The target was an SCP2 domain-containing protein from Phaeocystis antarctica.

Target sequence: MSVATFESIQVALSADSKLGTKVGGSLQFVLTGGQGGDSTWVVDCKQAKVSRGAGKADCTVTLSEENFLALASGKLQGMQAFMAGKMKVKGNMMLAQKFGALAGPGAPKSKL

Starting nanobody, numbered sequentially along the chain: EVQLVESGGGLVQAGGSLRLFCAASGFTVSNVLVAWLRQAPGKRREWVALINSDGTPRYADSVKDRFTISRDNAKNTVSLQMNSLKPEDTAIYFCARVIGMPNALWGQGTQVTVSS

This is the structural model for those sequences.
């Protein structure tokens, strides 16, 4: 569920202030094709705040909820999704790359 | 089986105290981030306290100086001491293990009700 994913992002940003500083900006995620229709989330990495609903953002990432969950779980890689047209990025694309890198090495064994 | 089980919830008067426990099985709490979150009626679930893998605690501003999170590695538990409770602290409290973004394991929640 994408809600639980954004809750986890909020916890991670709150746990380590350097994660937000590495990204240094805000991202808006527009998720399409969900059960309740489209949803929008803003991840303000400078303020370490995740909020639901449309807002100001330096970068807007549009993708299906299915593709978002696949990216979050590591089943789909960010550059592959972008190059395949599964993810559309408007604005500061460097922020999307920096945010995606936070899901990198050390993926947990215990997700099973 | 990997799981988290919360306990210690209940009814308490404003100004009172309550201690919540989060018991882990199937993994150890010592090398992971564990957080307490709460969901008040009609509101979204929000984090309130966390303890990093290195033992460093952090708190949401709304509970700072009133709540204390601690980890007992020998008992494989994380606890939340809640003092000076207010009616706005009324919520279902969840513990969660957060390992890498965005993976989390959640407990079932325990109800805390603070009467005025």
């Amino acid at each position: 569920m994408s809600v639980a994913t954004f809750e986890s992002i909020q916890v991670a940003l709150s746990a380590d202030s350097k994660l937000g500083t590495k990204v240094g900006g805000s991202l808006q995620f527009v998720l399409t094709g969900g059960q309740g229709g489209d949803s929008t989330w803003v991840v303000d990495c400078k303020q370490a705040k995740v909020s639901r609903g449309a807002g100001k953002a330096d970068c807007t990432v549009t993708l299906s909820e299915e593709n978002f969950l696949a990216l979050a779980s590591g089943k789909l890689q960010g550059m592959q999704a972008f190059m395949a047209g599964k993810m559309k990025v408007k604005g500061n694309m460097m922020l999307a790359q920096k945010f995606g890198a936070l899901a990198g090495p050390g993926a947990p064994k215990s997700k099973l | 089986e990997v799981q988290l089980v919360e306990s210690g919830g209940g009814l308490v008067q404003a100004g009172g105290s309550l201690r919540l426990f989060c018991a882990a099985s199937g993994f150890t709490v010592s090398n992971v981030l564990v957080a307490w979150l709460r969901q008040a009626p009609g509101k979204r679930r929000e984090w309130v306290a966390l303890i990093n893998s290195d033992g460093t605690p952090r708190y949401a501003d709304s509970v700072k100086d009133r709540f204390t999170i601690s980890r007992d590695n020998a008992k494989n538990t994380v606890s939340l001491q809640m003092n000076s409770l207010k009616p706005e602290d009324t919520a279902i409290y969840f513990c969660a293990r957060v390992i890498g973004m965005p993976n989390a394991l959640w407990g079932q929640g325990t109800q805390v009700t603070v009467s005025s």

All structures and binding changes here were computed, not measured, and reflect how a structure prediction model rated each variant's interface.

## Positions 50 and 97

The first design combined L to Q at position 50, in CDR2, with R to Q at position 97, in CDR3. It was predicted to weaken binding and was dropped. L50 had rested against target S14 and A15, while R97 had no consistent contact. The variant could not be placed reliably on the target, and neither change could be blamed individually.

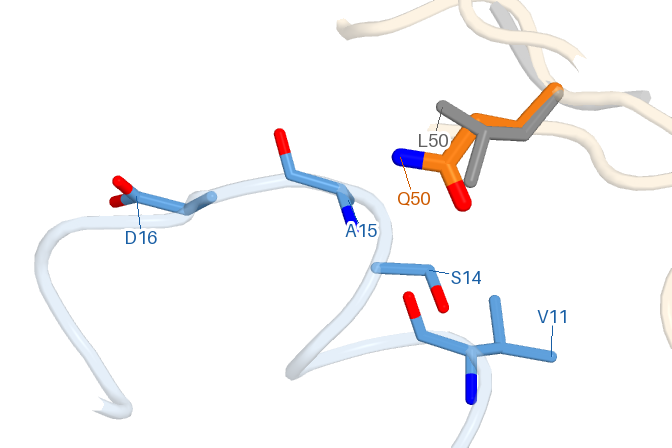
L to Q at position 50, overlaid on the parent's pose near target V11, S14, A15 and D16, with the old side chain gray, the new one orange and the target blue. In every panel, a dashed line is a polar contact in that particular model; a bond that most other predictions lack is treated as absent in the text.

## Position 99

I to E at position 99, in CDR3, was predicted to be helpful, and this design became the parent sequence. I99 had grazed target P108, whereas E99 grazed target K109. An acid may suit that lysine-bearing loop, but such faint contact did not explain the gain.

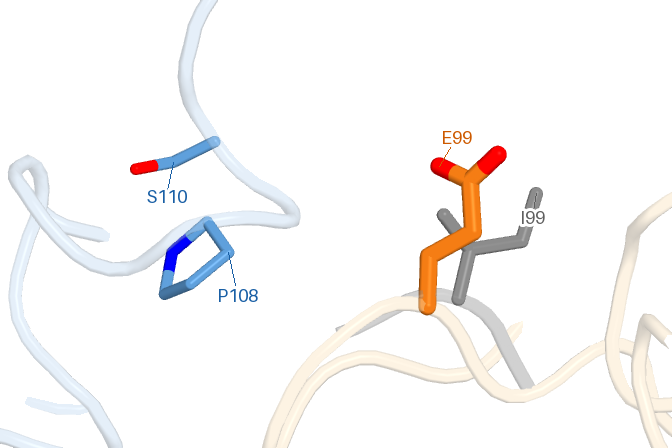
I to E at position 99, with target P108 and S110.

## Position 33

With L to I at position 33, in CDR1, the design scored below the parent sequence and was discarded. L33 had reached both V11 and A15 on a target helix, but isoleucine reached only A15. Leucine's shape probably mattered as well as its hydrophobicity.

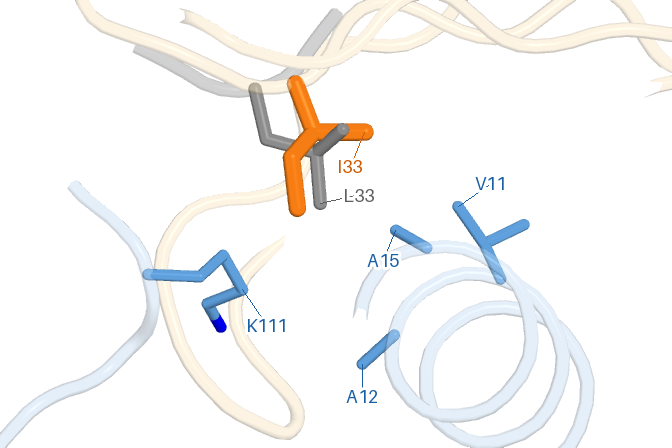
L to I at position 33, with target V11, A12, A15 and K111.

## Position 35

A to M at position 35, at the end of CDR1, made the design far less likely to bind, by the model, so alanine stayed. A35 had sat against target V11, and the variant had no dependable pose. A gap filled by a methyl group may have had no room for methionine.

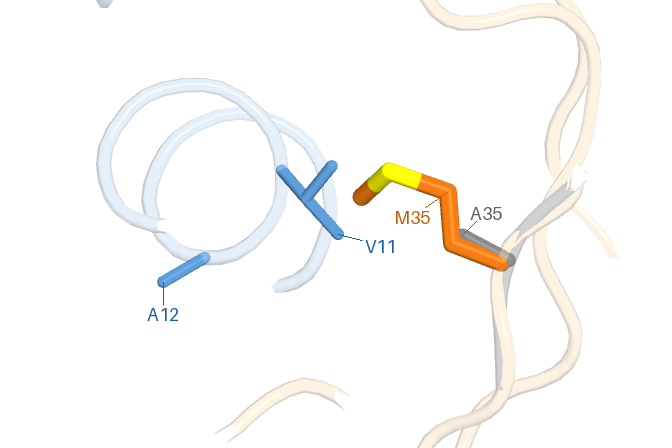
A to M at position 35, overlaid on the parent's pose near target V11 and A12.

## Position 102

P to G at position 102, in CDR3, was predicted to strengthen binding greatly and was carried forward. Proline had formed a backbone hydrogen bond to target S8 and leaned on target A72 and A103. Glycine only brushed target T5, S8, I9 and A72, so the contacts did not account for the gain. Removing the rigid ring may have let the loop settle better.

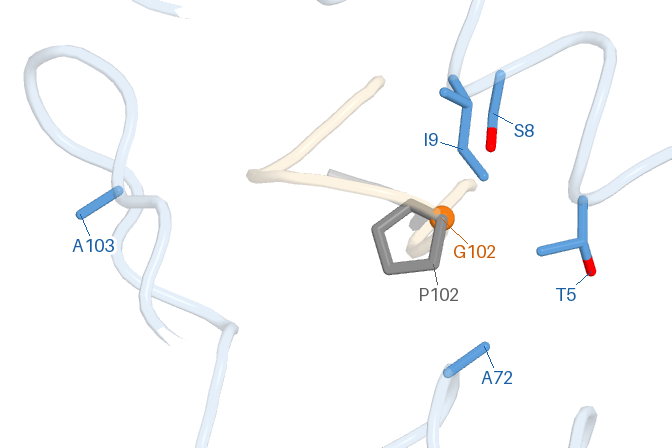
P to G at position 102, with target T5, S8, I9, A72 and A103.

## Position 101

M to I at position 101, in CDR3, was predicted to be harmless but no better, and methionine was retained. M101 had lain in a hydrophobic patch formed by target I9, L13, L19, F99 and L102. Isoleucine kept all of these except L19, which was apparently dispensable.

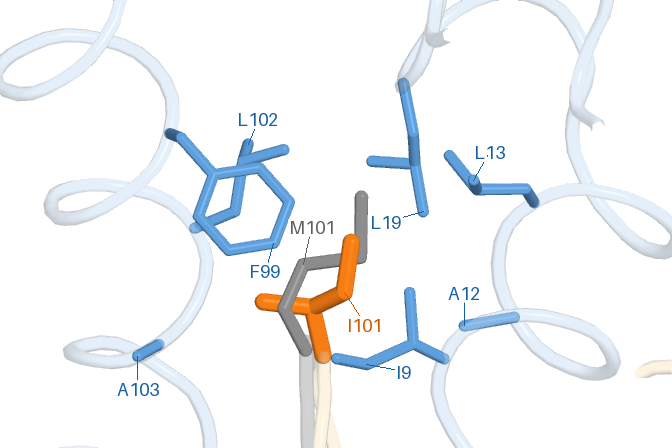
M to I at position 101, with target I9, A12, L13, L19, F99, L102 and A103.

## Positions 58 and 102

R to W at position 58, in CDR2, together with G to N at position 102, scored far below the parent sequence. Neither was kept. R58 had contacted target A15, and G102 had lightly touched the target around I9 and A72. Both changes added bulk, but without a trustworthy pose the cause was unclear.

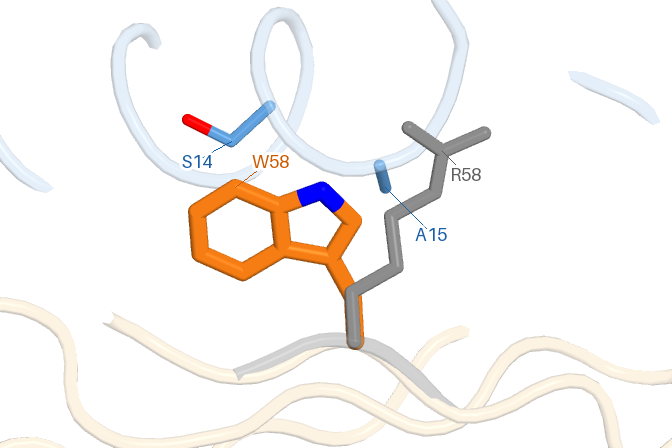
R to W at position 58, overlaid on the parent's pose near target S14 and A15.

## Position 33

L to P at position 33 was predicted to be very harmful and was rejected. Leucine had covered target V11 and A15, and the variant could not be positioned with confidence. Proline likely lacked the reach and may also have distorted the binder's backbone.

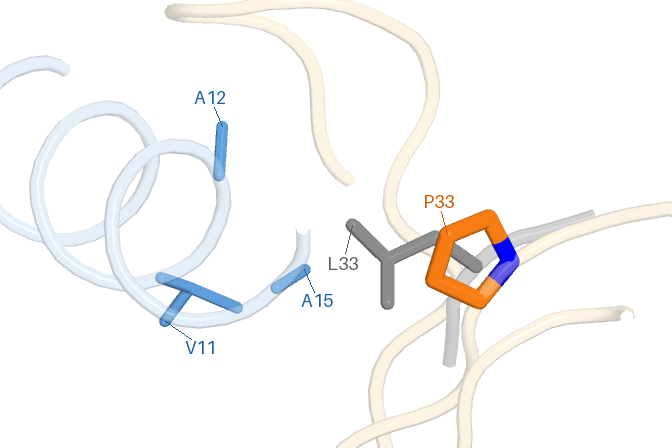
L to P at position 33, with target V11, A12 and A15.

## Position 102

On its own, G to N at position 102 was predicted to weaken binding, so glycine remained. Asparagine went beyond glycine's light touches, lying against target A72 and hydrogen bonding to the backbone of target A72 and G104. Binder M101 gained backbone hydrogen bonds to target S8 and I9 and contact with A12, while binder V98 lost target S8.

The new bonds may not have repaid the cost of putting an amide in largely nonpolar surroundings. The drop was milder than in the paired design, suggesting that W58 had added harm there.

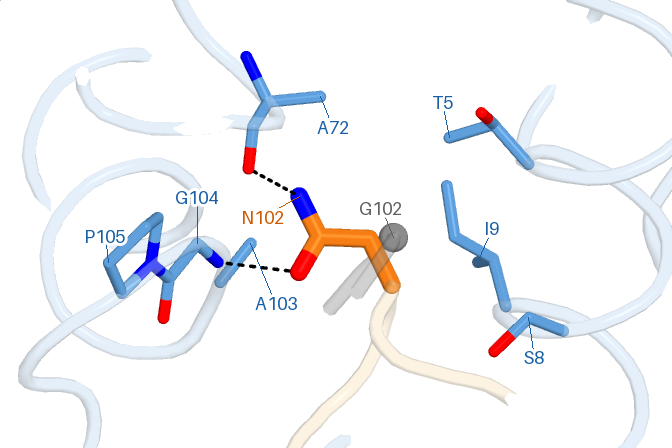
G to N at position 102, with target T5, S8, I9, A72, A103, G104 and P105.

## Positions 35 and 103

A to L at position 35 and N to E at position 103, in CDR3, together made binding far less likely, by the model. Both were dropped. A35 had met target V11, and binder N103 had skimmed target S8 and A72. No reliable pose emerged. Crowding at position 35 would fit the methionine result, though the glutamate could also have contributed.

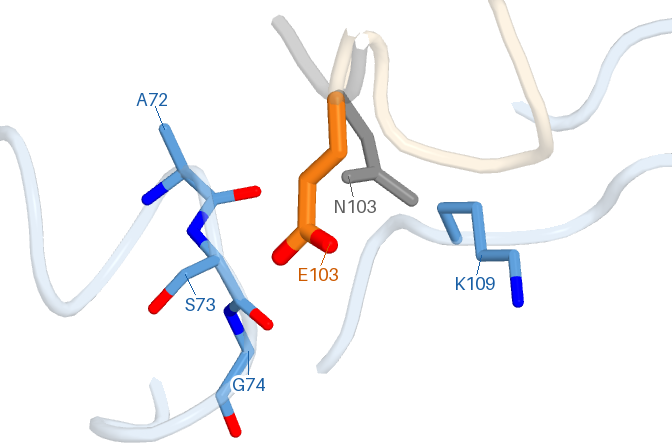
N to E at position 103, overlaid on the parent's pose near target A72, S73, G74 and K109.

## Position 50

L to I at position 50 scored about level with the parent sequence and was not adopted. Isoleucine kept leucine's contacts with target S14 and A15 and added V11, while binder L33 lost V11. The exchange may simply have evened out.

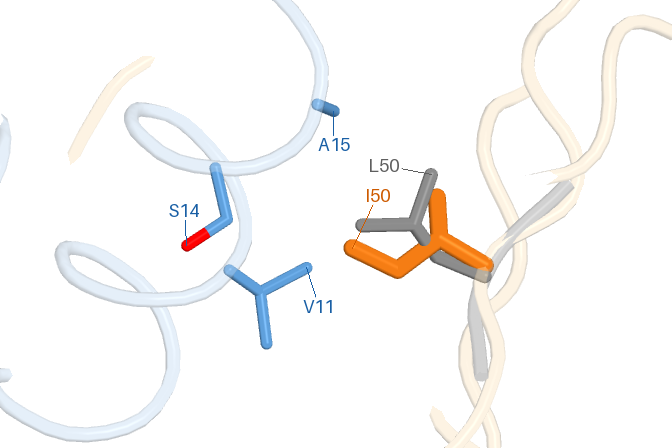
L to I at position 50, with target V11, S14 and A15.

## Position 101

For M to F at position 101, predicted binding was essentially unchanged, and the parent sequence stood. Phenylalanine kept target L13, L19, F99 and L102, traded I9 for A12 and A103, and formed a backbone hydrogen bond with target L102. The patch seemed to accept a ring without rewarding it.

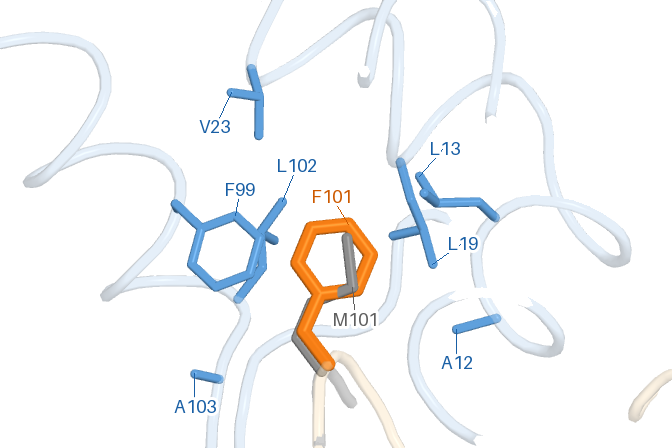
M to F at position 101, with target A12, L13, L19, V23, F99, L102 and A103.

## Position 101

M to Y at position 101 was predicted to be harmful and was set aside. Tyrosine made the same contacts as phenylalanine, plus a backbone hydrogen bond with target G104. Its hydroxyl, the only chemical difference, was probably poorly suited to the hydrophobic patch.

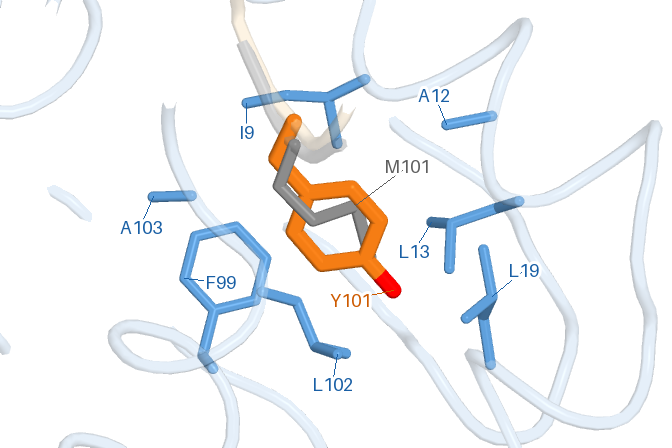
M to Y at position 101, with target I9, A12, L13, L19, F99, L102 and A103.

## Position 102

G to A at position 102 was predicted to be neutral, and glycine stayed. Alanine sat more firmly against target I9 and A72, and added contact and a backbone hydrogen bond with target A103. Binder M101 and V98 gained and lost the same contacts as in the asparagine design, so that rearrangement was unlikely to explain asparagine's penalty.

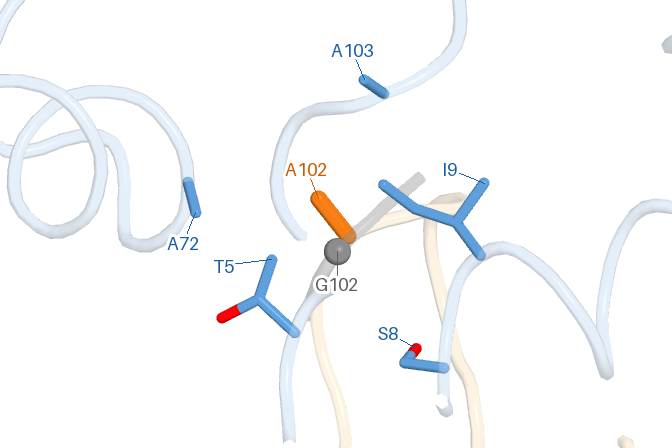
G to A at position 102, with target T5, S8, I9, A72 and A103.

## Positions 52 and 102

N to R at position 52, in CDR2, combined with G to L at position 102, scored above the parent sequence and replaced it. R52 kept asparagine's contact with target A15 and the hydrogen bond to its backbone. Leucine nestled against target T5, I9, A72, F99 and A103, a mostly nonpolar site that glycine had hardly touched.

Elsewhere, binder L33 reached target L112, and binder S53 hydrogen bonded to the backbone of target S110 and L112. Binder V98, M101 and W106 lost their packing against target S8, I9 and A4, respectively. Either the filled site or the newly engaged target tail could have helped, and neither change was tested alone.

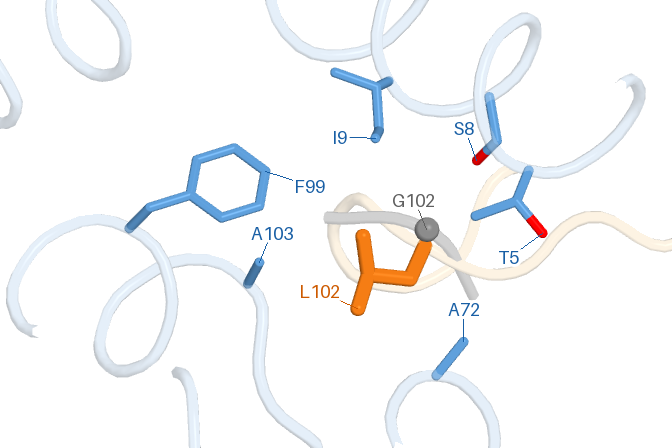
G to L at position 102, with target T5, S8, I9, A72, F99 and A103.

## Positions 33 and 52

Pairing L to D at position 33 with R to K at position 52 was predicted to weaken binding sharply, and neither was retained. L33 had touched target V11, A15 and L112, and R52 had bonded to the backbone of target A15. The variant's pose was uncertain. A charge among those nonpolar residues was a plausible cause, although lysine's share was unknown.

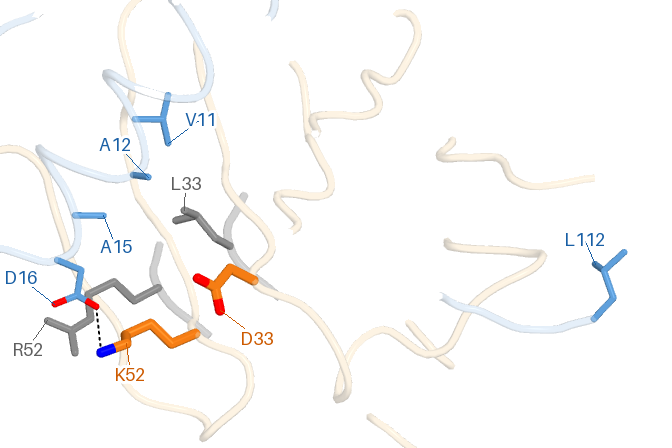
L to D at position 33 and R to K at position 52, with target V11, A12, A15, D16 and L112.

## Positions 58 and 101

R to K at position 58 with M to A at position 101 was predicted to be harmless, without gain, so the parent sequence was kept. K58 preserved arginine's hydrogen bond to the backbone of target S14. A101 kept the backbone bonds to target S8 and I9 and contact with A103, but lost target A12, L13, L19, F99 and L102.

Binder S53 moved a hydrogen bond from target S110 to L112, and binder L102 shifted from target A103 to G104. Methionine's packing seemed less necessary than its extent suggested, at least alongside these binder residues.

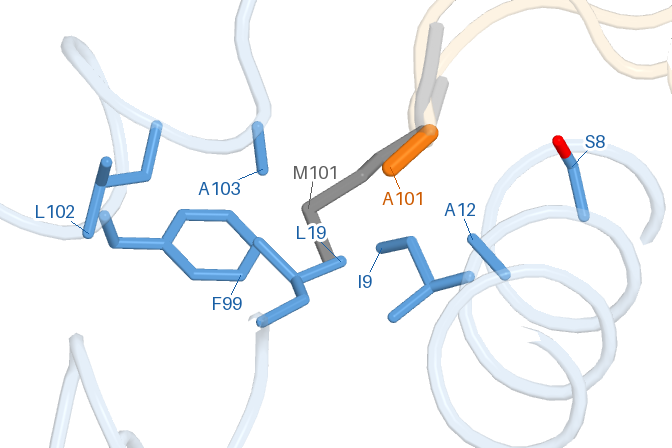
M to A at position 101, with target S8, I9, A12, L19, F99, L102 and A103.

## What the predictions favored

The best design carried N to R at position 52, I to E at position 99 and P to L at position 102, and scored far above the starting nanobody.

Final sequence: EVQLVESGGGLVQAGGSLRLFCAASGFTVSNVLVAWLRQAPGKRREWVALIRSDGTPRYADSVKDRFTISRDNAKNTVSLQMNSLKPEDTAIYFCARVEGMLNALWGQGTQVTVSS

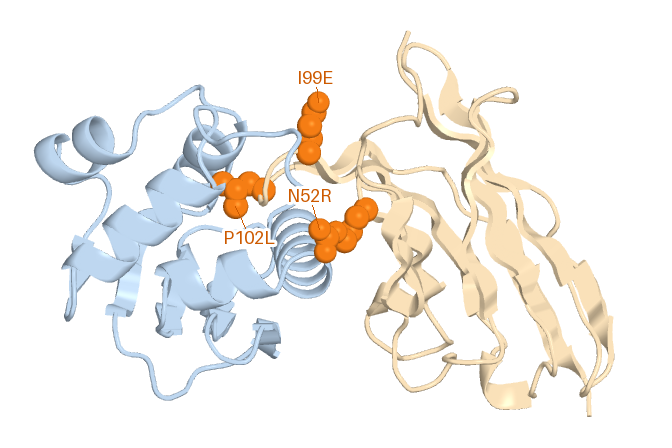
The final complex, with the target pale blue, the binder pale orange and side chains differing from the start as orange spheres.

The predictions favored a close nonpolar fit around target V11 and A15, with leucine at binder position 33, small alanine at 35, and leucine or isoleucine at 50. Binder R52 and either arginine or lysine at 58 bonded to that helix's backbone. Binder R45 formed a salt bridge with target E7, W106 lay against E7, and W47 met V11 and S14, though these framework residues were never varied.

In CDR3, the model preferred glutamate to isoleucine at position 99. Position 101 tolerated nonpolar side chains of varied size, with backbone bonds to target S8 and I9 in the best design. At 102, glycine and alanine did equally well, and leucine paired with R52 did best.

The predictions argued against proline or asparagine at binder position 102, tyrosine at 101, added bulk at 35 and the replacements tried for L33. Q50, W58, Q97 and E103 appeared only in unfavorable pairs, so their individual effects remained uncertain.